Designing an antibody Fv against KhpA

The site on KhpA, an RNA-binding protein from Bacillota, asks a binder to handle several kinds of chemistry at once. Lysines and arginines line much of it, acidic side chains project from a strand, and a helix offers a nonpolar patch of proline, methionine and isoleucine. Nothing was measured at the bench, and all structures and outcomes described here came from computational prediction.

Target sequence: MKEMIEVIAKALVTNPDAVTVTETVTERETVLTLHVDPADMGKVIGKQGRIAKAIRTVLKAKAIRDDVRVSLDIE

Starting Fv sequences: VH: QVQLVQSGAEMKKPGASVKVSCKASGYTFTSYDIHWVRQAPGQGLEWMGWINKGSGYTNYAQKFQDWVTMTRDTSINTAYMELRLRSDDTAVYYCARNANPITKVYLDDWGQGTLVTVSS VL: DIQMTQSPSFLSASVGDRVTITCRASQGIDDDLAWYQQKPGKAPKLLIYAADELERGVPSRFGGSGSGTEFTLTISSLQPEDFATYYCQQSDDYPVTFGPGTKVEIK

Computed backbone of the complex, before any changes:
């Protein structure tokens, strides 16, 4: 799932070298944190949050397939 | 102890603007997004928009697009909401922080609210 | 926009009663639902997040359940300090939207 988020984010941003994804496992869920260059924040969030929602939707579909709980944070 | 302290009540006329401040303490300001929510007298809660913790990227509810501007000053841990007022904008305006990732919003700490009264 | 409804709009109950408040979303929102309590003249207070997770410091008499489009907030034994208005809130899609509120009065 990390790699999927990285590939998507690198395709959306102007500074792909700043893209990293970190994973924190809690009792309830896995939190994936996407880090981007601050100048690229709008490219991964999108107008009205639409890009971030699309990424979350793809992540949720993968999580259902793998029977795990995940959430996405963007910094 | 997390605290969000807002500026005091304002009385304004239609066509004026108001700028409400929200000073944060007790946590790392740049680690949590700030959301703004308003409540007209006797009415429910209405989400206005948010400002991203680090970048300052903003996202507004469509109803407030072109009317509201949200900013922050990370050097003094303060968020601002500026609204160009119409006659129906009388409400208590709250700032609140989002305790969870950007794609889930639950507002775990709220300011005390700022009453903005708009009268002709 | 995702529209949220609540029922009942008002309820009156005695101390010790079990109280149930229902929230419905106009489309599926998974478990992306929060519940807030608001007392007169005060800011809302987060009670429940992720539909069923109790926020730290919230009394265990409060509980949440549901997923998809239907959610409930339950107060297992109503206390005098529980008179308030209760709001549900979804965050599955922007704009974030709240239910219209349920006012709970204590007899």
């Amino acid at each position: 799932m990390k790699e999927m988020i990285e590939v998507i984010a690198k395709a959306l941003v102007t500074n792909p070298d700043a893209v990293t994804v970190t994973e924190t496992v809690t009792e309830r869920e896995t939190v994936l944190t996407l880090h981007v260059d601050p100048a690229d924040m709008g490219k991964v969030i999108g107008k009205q949050g639409r890009i971030a929602k699309a990424i979350r939707t793809v992540l949720k579909a993968k999580a259902i397939r793998d029977d795990v709980r995940v959430s996405l944070d963007i910094e | 102890q997390v605290q969000l302290v807002q500026s005091g009540a304002e009385m304004k006329k239609p066509g004026a603007s108001v700028k409400v401040s929200c000073k944060a303490s007790g946590y790392t300001f740049t680690s949590y997004d700030i959301h703004w929510v308003r409540q007209a007298p006797g009415q429910g809660l209405e989400w206005m928009g948010w400002i991203n913790k680090g970048s300052g990227y903003t996202n507004y509810a469509q109803k407030f697009q072109d009317w509201v501007t949200m900013t922050r000053d990370t050097s003094i841990n303060t968020a601002y909401m500026e609204l160009r007022l119409r006659s129906d904008d009388t409400a208590v305006y709250y700032c609140a922080r989002n305790a969870n990732p950007i794609t889930k919003v639950y507002l775990d700490d709220w300011g005390q609210g700022t009453l903005v009264t708009v009268s002709s | 926009d995702i529209q949220m409804t609540q029922s009942p709009s008002f309820l009156s109950a005695s101390v010790g009663d079990r109280v149930t408040i229902t929230c419905r979303a106009s489309q599926g929102i998974d478990d992306d639902l929060a519940w807030y309590q608001q007392k007169p003249g005060k800011a809302p207070k987060l009670l429940i997040y992720a539909a069923d997770e109790l926020e730290r410091g919230v009394p265990s008499r409060f509980g949440g359940s549901g997923s998809g489009t239907e959610f409930t907030l339950t107060i297992s034994s109503l206390q005098p300090e529980d008179f308030a208005t209760y709001y549900c809130q979804q965050s599955d899609d922007y704009p974030v939207t709240f239910g219209p509120g349920t006012k709970v009065e204590i007899k």

Numbering is sequential along each chain and follows no antibody scheme. Binder residues are labeled heavy or light.

In the starting model, CDR-H2 covered the nonpolar patch, CDR-H3 lay along target Leu72 to Ile74, and acidic light-chain residues met the basic side chains. Each round mutated the template, meaning the best design so far, and mutations were carried forward only when the calculation favored them.

In round 1, leucine in place of heavy Ile102 left predicted binding about the same. The isoleucine, in CDR-H3, had rested against target Ile45, Asp73 and Ile74, with its backbone hydrogen-bonded to Asp73. Leucine only grazed target Glu29 and Ser71, and packing against target Glu75 and Arg28 was lost elsewhere. The contacts do not explain why these losses cost so little.

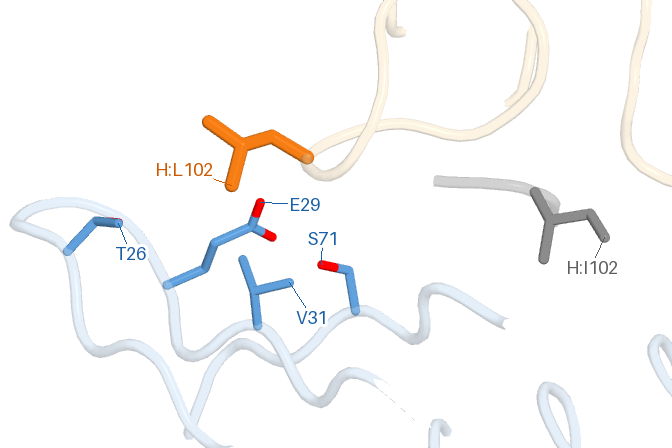
Leucine (orange) in place of heavy Ile102 (gray), with the old binder overlaid on the new pose and target Thr26, Glu29, Val31 and Ser71 in blue. In every panel, a dashed line is a polar contact in that particular model; some don't hold up in repeat predictions, and the text doesn't count them.

Round 2 put glycine in place of heavy Thr103, and the calculation was indifferent. Threonine had leaned on target Arg56 and hydrogen-bonded to the backbone of target Leu72. Glycine instead bonded to Arg56 through its own backbone, while light Asp92 lost its salt bridge to that arginine. The new bond may have offset the losses.

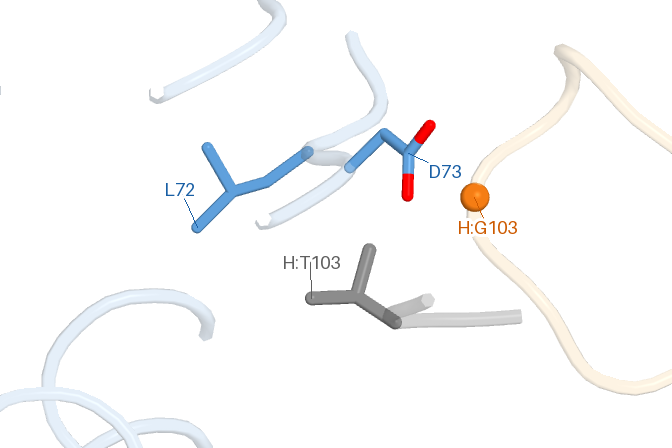
Glycine in place of heavy Thr103 near target Leu72 and Asp73, with the old binder overlaid on the new pose.

Round 3 combined threonine in place of heavy Asn59 with tyrosine in place of light Asp92, and the pair was predicted to bind better. The asparagine had only brushed target Gln48 and Gly49, whereas threonine settled against Gln48. In CDR-L3, salt bridges to target Arg56 and Lys60 gave way to tyrosine lying against target Lys53, whose long aliphatic stem can suit an aromatic ring. Neither mutation was tested alone, so the credit cannot be divided. Both entered the template.

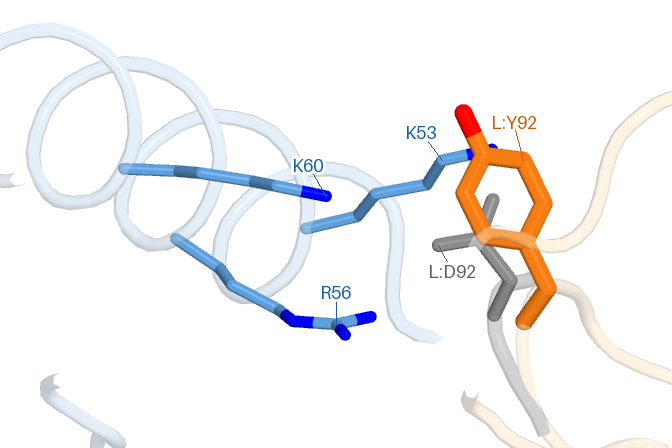
Tyrosine in place of light Asp92, with target Lys53, Arg56 and Lys60.

Leucine in place of heavy Lys53, in round 4, was strongly disfavored by the calculation. This CDR-H2 lysine had formed a salt bridge with target Asp73 and touched target Glu75. The mutant could not be placed reliably on the target. Removing a positive charge beside the acidic strand is a plausible cause.

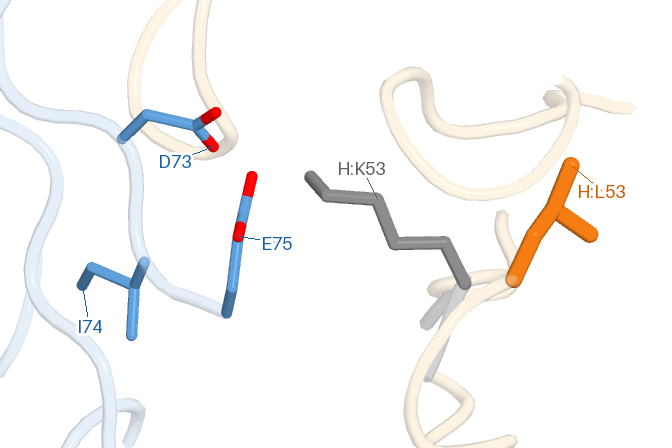
Leucine in place of heavy Lys53, with target Asp73, Ile74 and Glu75.

With phenylalanine in place of heavy Pro101, round 5 brought no real change in predicted binding. Proline had sat against target Asp73, and the larger ring merely skimmed target Leu72 and Asp73. The added nonpolar surface apparently found little to cover on this strand.

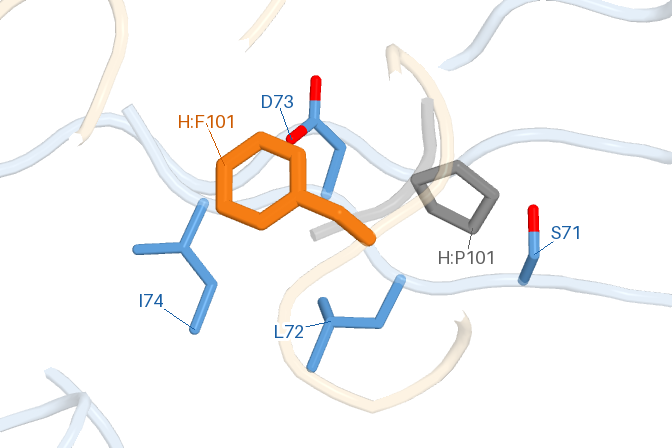
Phenylalanine in place of heavy Pro101, beside target Ser71 to Ile74.

Round 6 tried leucine in place of light Tyr94, which was neither favored nor disfavored. Tyrosine had covered Gln48 and Gly49 in a target loop, while leucine reached only Gln48. Elsewhere, heavy Asn52 gained a hydrogen bond to the backbone of target Ile74 and heavy Lys104 a salt bridge to target Glu29, but heavy Ile102 no longer nestled against Ile74. These shifts may have canceled out.

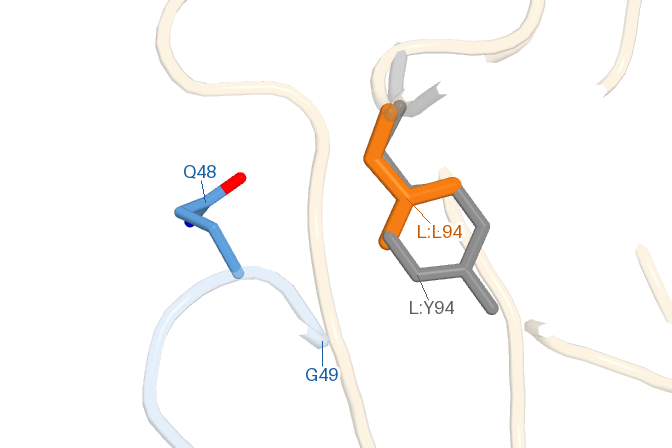
Leucine in place of light Tyr94, with target Gln48 and Gly49.

In round 7, arginine in place of heavy Tyr106 was favored by the calculation and joined the template. Neither residue made a lasting contact with the target, so the effect of this CDR-H3 position was probably indirect. Heavy Asn52 gained a hydrogen bond to the backbone of target Ile74, yet heavy Asp33 came near the like charge of target Asp73 and heavy Ile102 parted from target Ile45. These mixed changes offer no clear explanation.

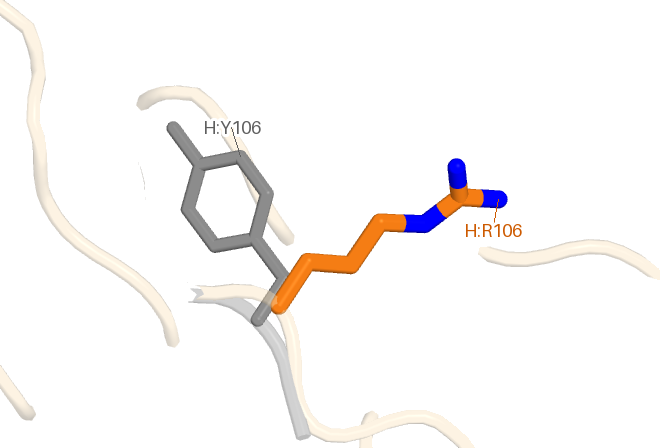
Arginine in place of heavy Tyr106, with no target residue near enough to be drawn.

Lysine in place of light Asp93 was predicted to bind worse in round 8. The aspartate had lain against target Lys53 and formed a salt bridge with it. The mutation set two positive charges side by side, most likely turning an attraction into a repulsion.

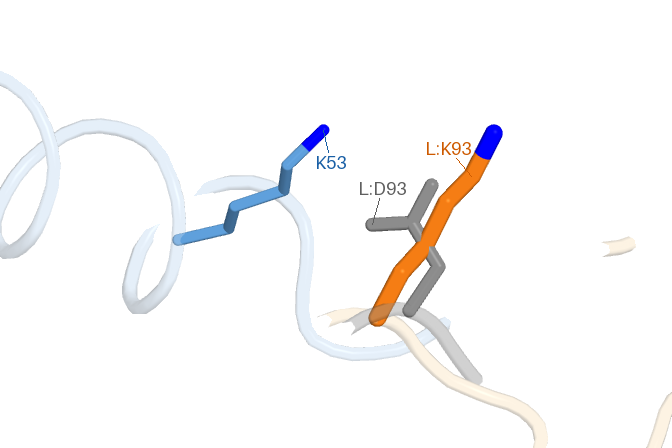
Lysine in place of light Asp93, with target Lys53.

Round 9 put leucine in place of heavy Asn52, and the calculation disfavored it. Asparagine's hydrogen bond to the backbone of target Ile74 was exchanged for nonpolar contact with target Met41 and Ile74. Nearby, heavy Trp50 lost touch with target Ile45, as did heavy Ser55 with target Pro38. Although the like-charge approach of heavy Asp33 to target Asp73 was relieved, the bulkier, greasier residue may have unsettled CDR-H2.

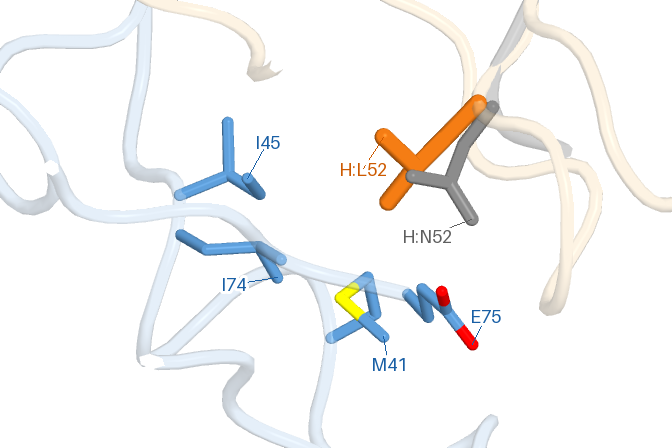
Leucine in place of heavy Asn52, with target Met41, Ile45, Ile74 and Glu75.

In round 10, the design with arginine in place of heavy Ser55 was predicted to bind far worse. Serine had fitted closely against target Pro38 and Met41, and the mutant yielded no trustworthy arrangement of the complex. A long, charged side chain probably could not be accommodated against this nonpolar patch.

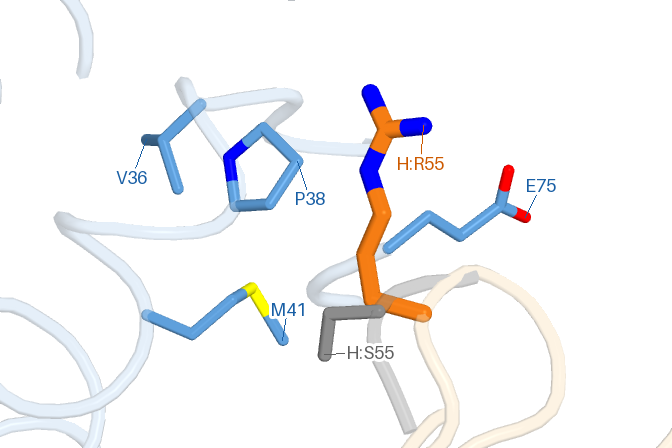
Arginine in place of heavy Ser55, with target Val36, Pro38, Met41 and Glu75.

Round 11 introduced arginine in place of heavy Lys104, which improved predicted binding and was kept. Both residues formed a salt bridge with target Glu29, but the neighboring like charge changed from target Arg69 to target Arg56. The broad guanidinium group may pair better with the glutamate, though the contacts alone do not establish this.

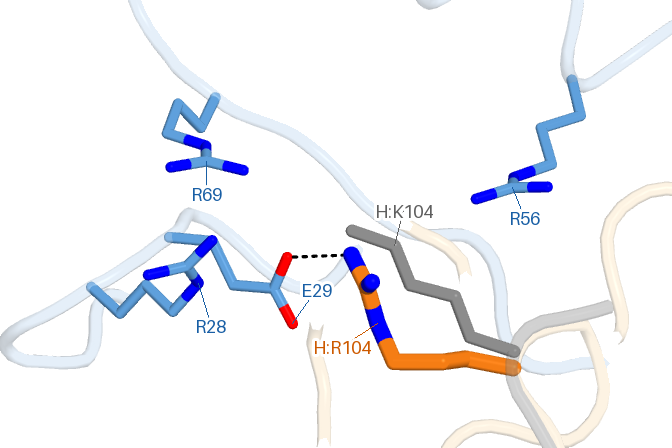
Arginine in place of heavy Lys104, with target Arg28, Glu29, Arg56 and Arg69.

Glycine in place of heavy Tyr57 and glutamate in place of light Asp52 came together in round 12 and were heavily disfavored by the calculation. Tyrosine had spread across target Met41, Gly42 and Ile45, while the aspartate had held no stable contact. The mutant's position on the target was uncertain. Stripping the ring from the nonpolar patch seems the likelier cause, but the two mutations were never separated.

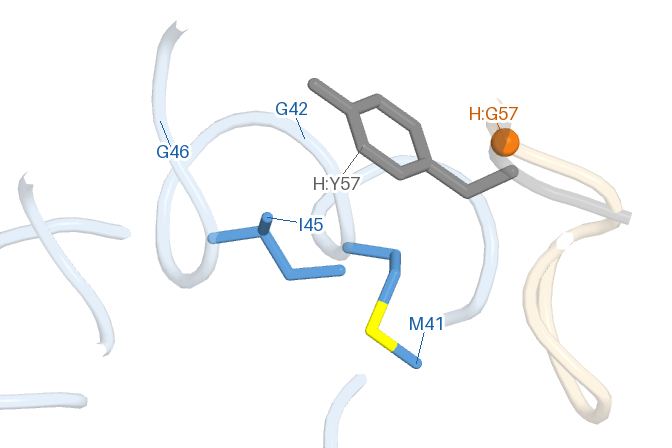
Glycine in place of heavy Tyr57, with target Met41, Gly42, Ile45 and Gly46.

In round 13, arginine in place of heavy Asn100 was predicted to bind better and became part of the template. Asparagine had made no persistent contact, whereas arginine lay along target Asp73 and formed salt bridges with it and target Glu75. Heavy Tyr57 gained a hydrogen bond to the backbone of target Gly46, and heavy Thr103 met target Ile74. Heavy Asn52 lost its bond to Ile74 and heavy Lys53 its bridge to Asp73, suggesting that arginine took over as the acidic strand's partner.

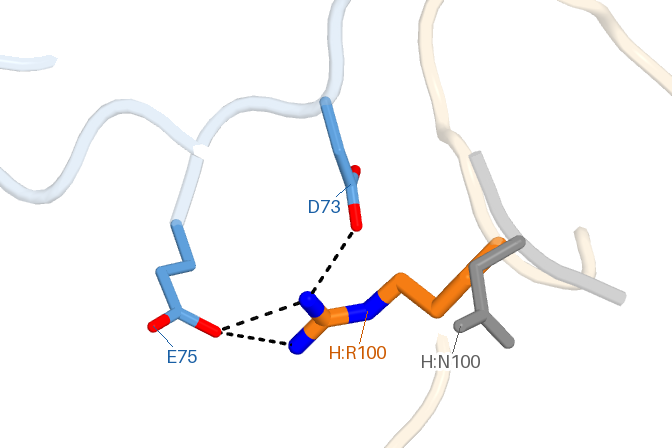
Arginine in place of heavy Asn100, with target Asp73 and Glu75.

Phenylalanine in place of heavy Asn52 weakened predicted binding in round 14. In this template asparagine touched target Met41. The ring also reached target Ile74 and Glu75, and heavy Lys53 gained contacts with those same residues. As with leucine, broader contact did not help, which suggests that this position suits a small polar residue.

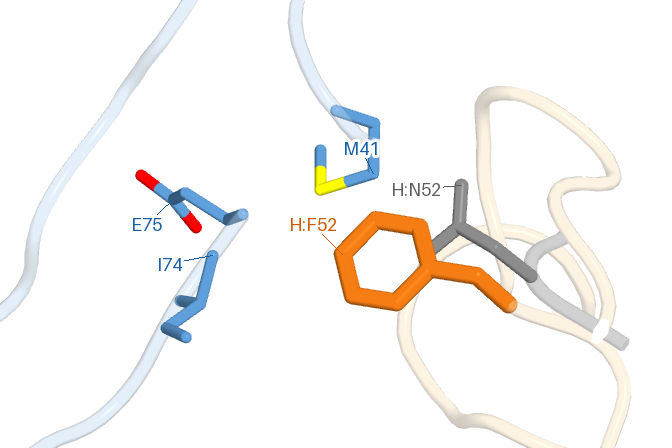
Phenylalanine in place of heavy Asn52, with target Met41, Ile74 and Glu75.

Round 15 tested lysine in place of heavy Ile102, a mutation the calculation disfavored. Lysine kept the backbone hydrogen bond to target Asp73 and the contact with target Ile74, and added a hydrogen bond to the Ile74 backbone. The contacts therefore do not account for the result, although partly burying a charge beside a nonpolar residue could be costly.

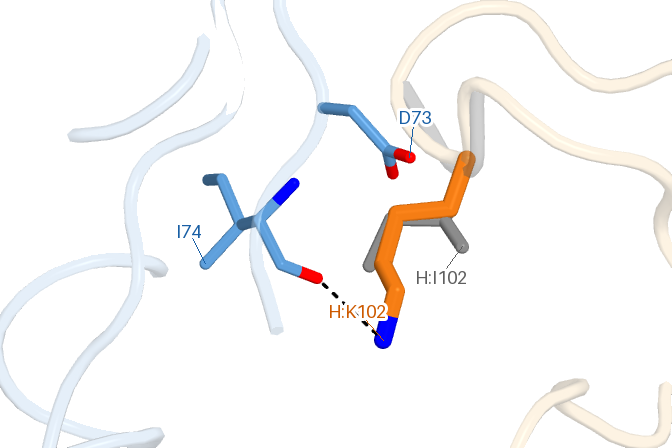
Lysine in place of heavy Ile102, with target Asp73 and Ile74.

The best design overall was the template from round 13, carrying heavy Thr59, Arg100, Arg104 and Arg106 and light Tyr92. It was predicted to bind far better than the starting Fv, and its interface was modeled with confidence.

Final Fv sequences: VH: QVQLVQSGAEMKKPGASVKVSCKASGYTFTSYDIHWVRQAPGQGLEWMGWINKGSGYTTYAQKFQDWVTMTRDTSINTAYMELRLRSDDTAVYYCARNARPITRVRLDDWGQGTLVTVSS VL: DIQMTQSPSFLSASVGDRVTITCRASQGIDDDLAWYQQKPGKAPKLLIYAADELERGVPSRFGGSGSGTEFTLTISSLQPEDFATYYCQQSYDYPVTFGPGTKVEIK

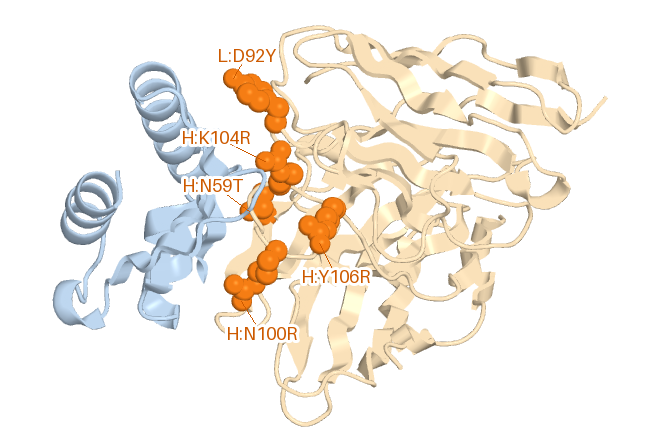
The whole final complex, with the target in pale blue, the binder in pale orange and side chains that differ from the start as orange spheres.

Overall, the predictions favor matching charge locally. On the heavy chain, that means Arg100 facing target Asp73 and Glu75, and Arg104 facing target Glu29. On the light chain, it means an acid at position 93 opposite target Lys53. Light Asp30, Asp31, Asp32, Asp52 and Glu53 met target Arg28, Arg56, Lys60 and Arg69 in the final model, though none was tested alone. Heavy Arg106 was favored without steady contact, and heavy Thr59 and light Tyr92 were favored as a pair.

Over the nonpolar patch, the predictions favor keeping small polar residues at heavy 52 and 55, and probably the aromatic ring at heavy 57 alongside the untested heavy Trp50. Heavy 102 appears to suit an aliphatic side chain, while heavy 101, heavy 103 and light 94 each tolerated the one replacement tried. The changes to avoid are added bulk at heavy 52 or 55, lysine at light 93 or heavy 102, and leucine at heavy 53, at least while the lysine there pairs with the acidic strand.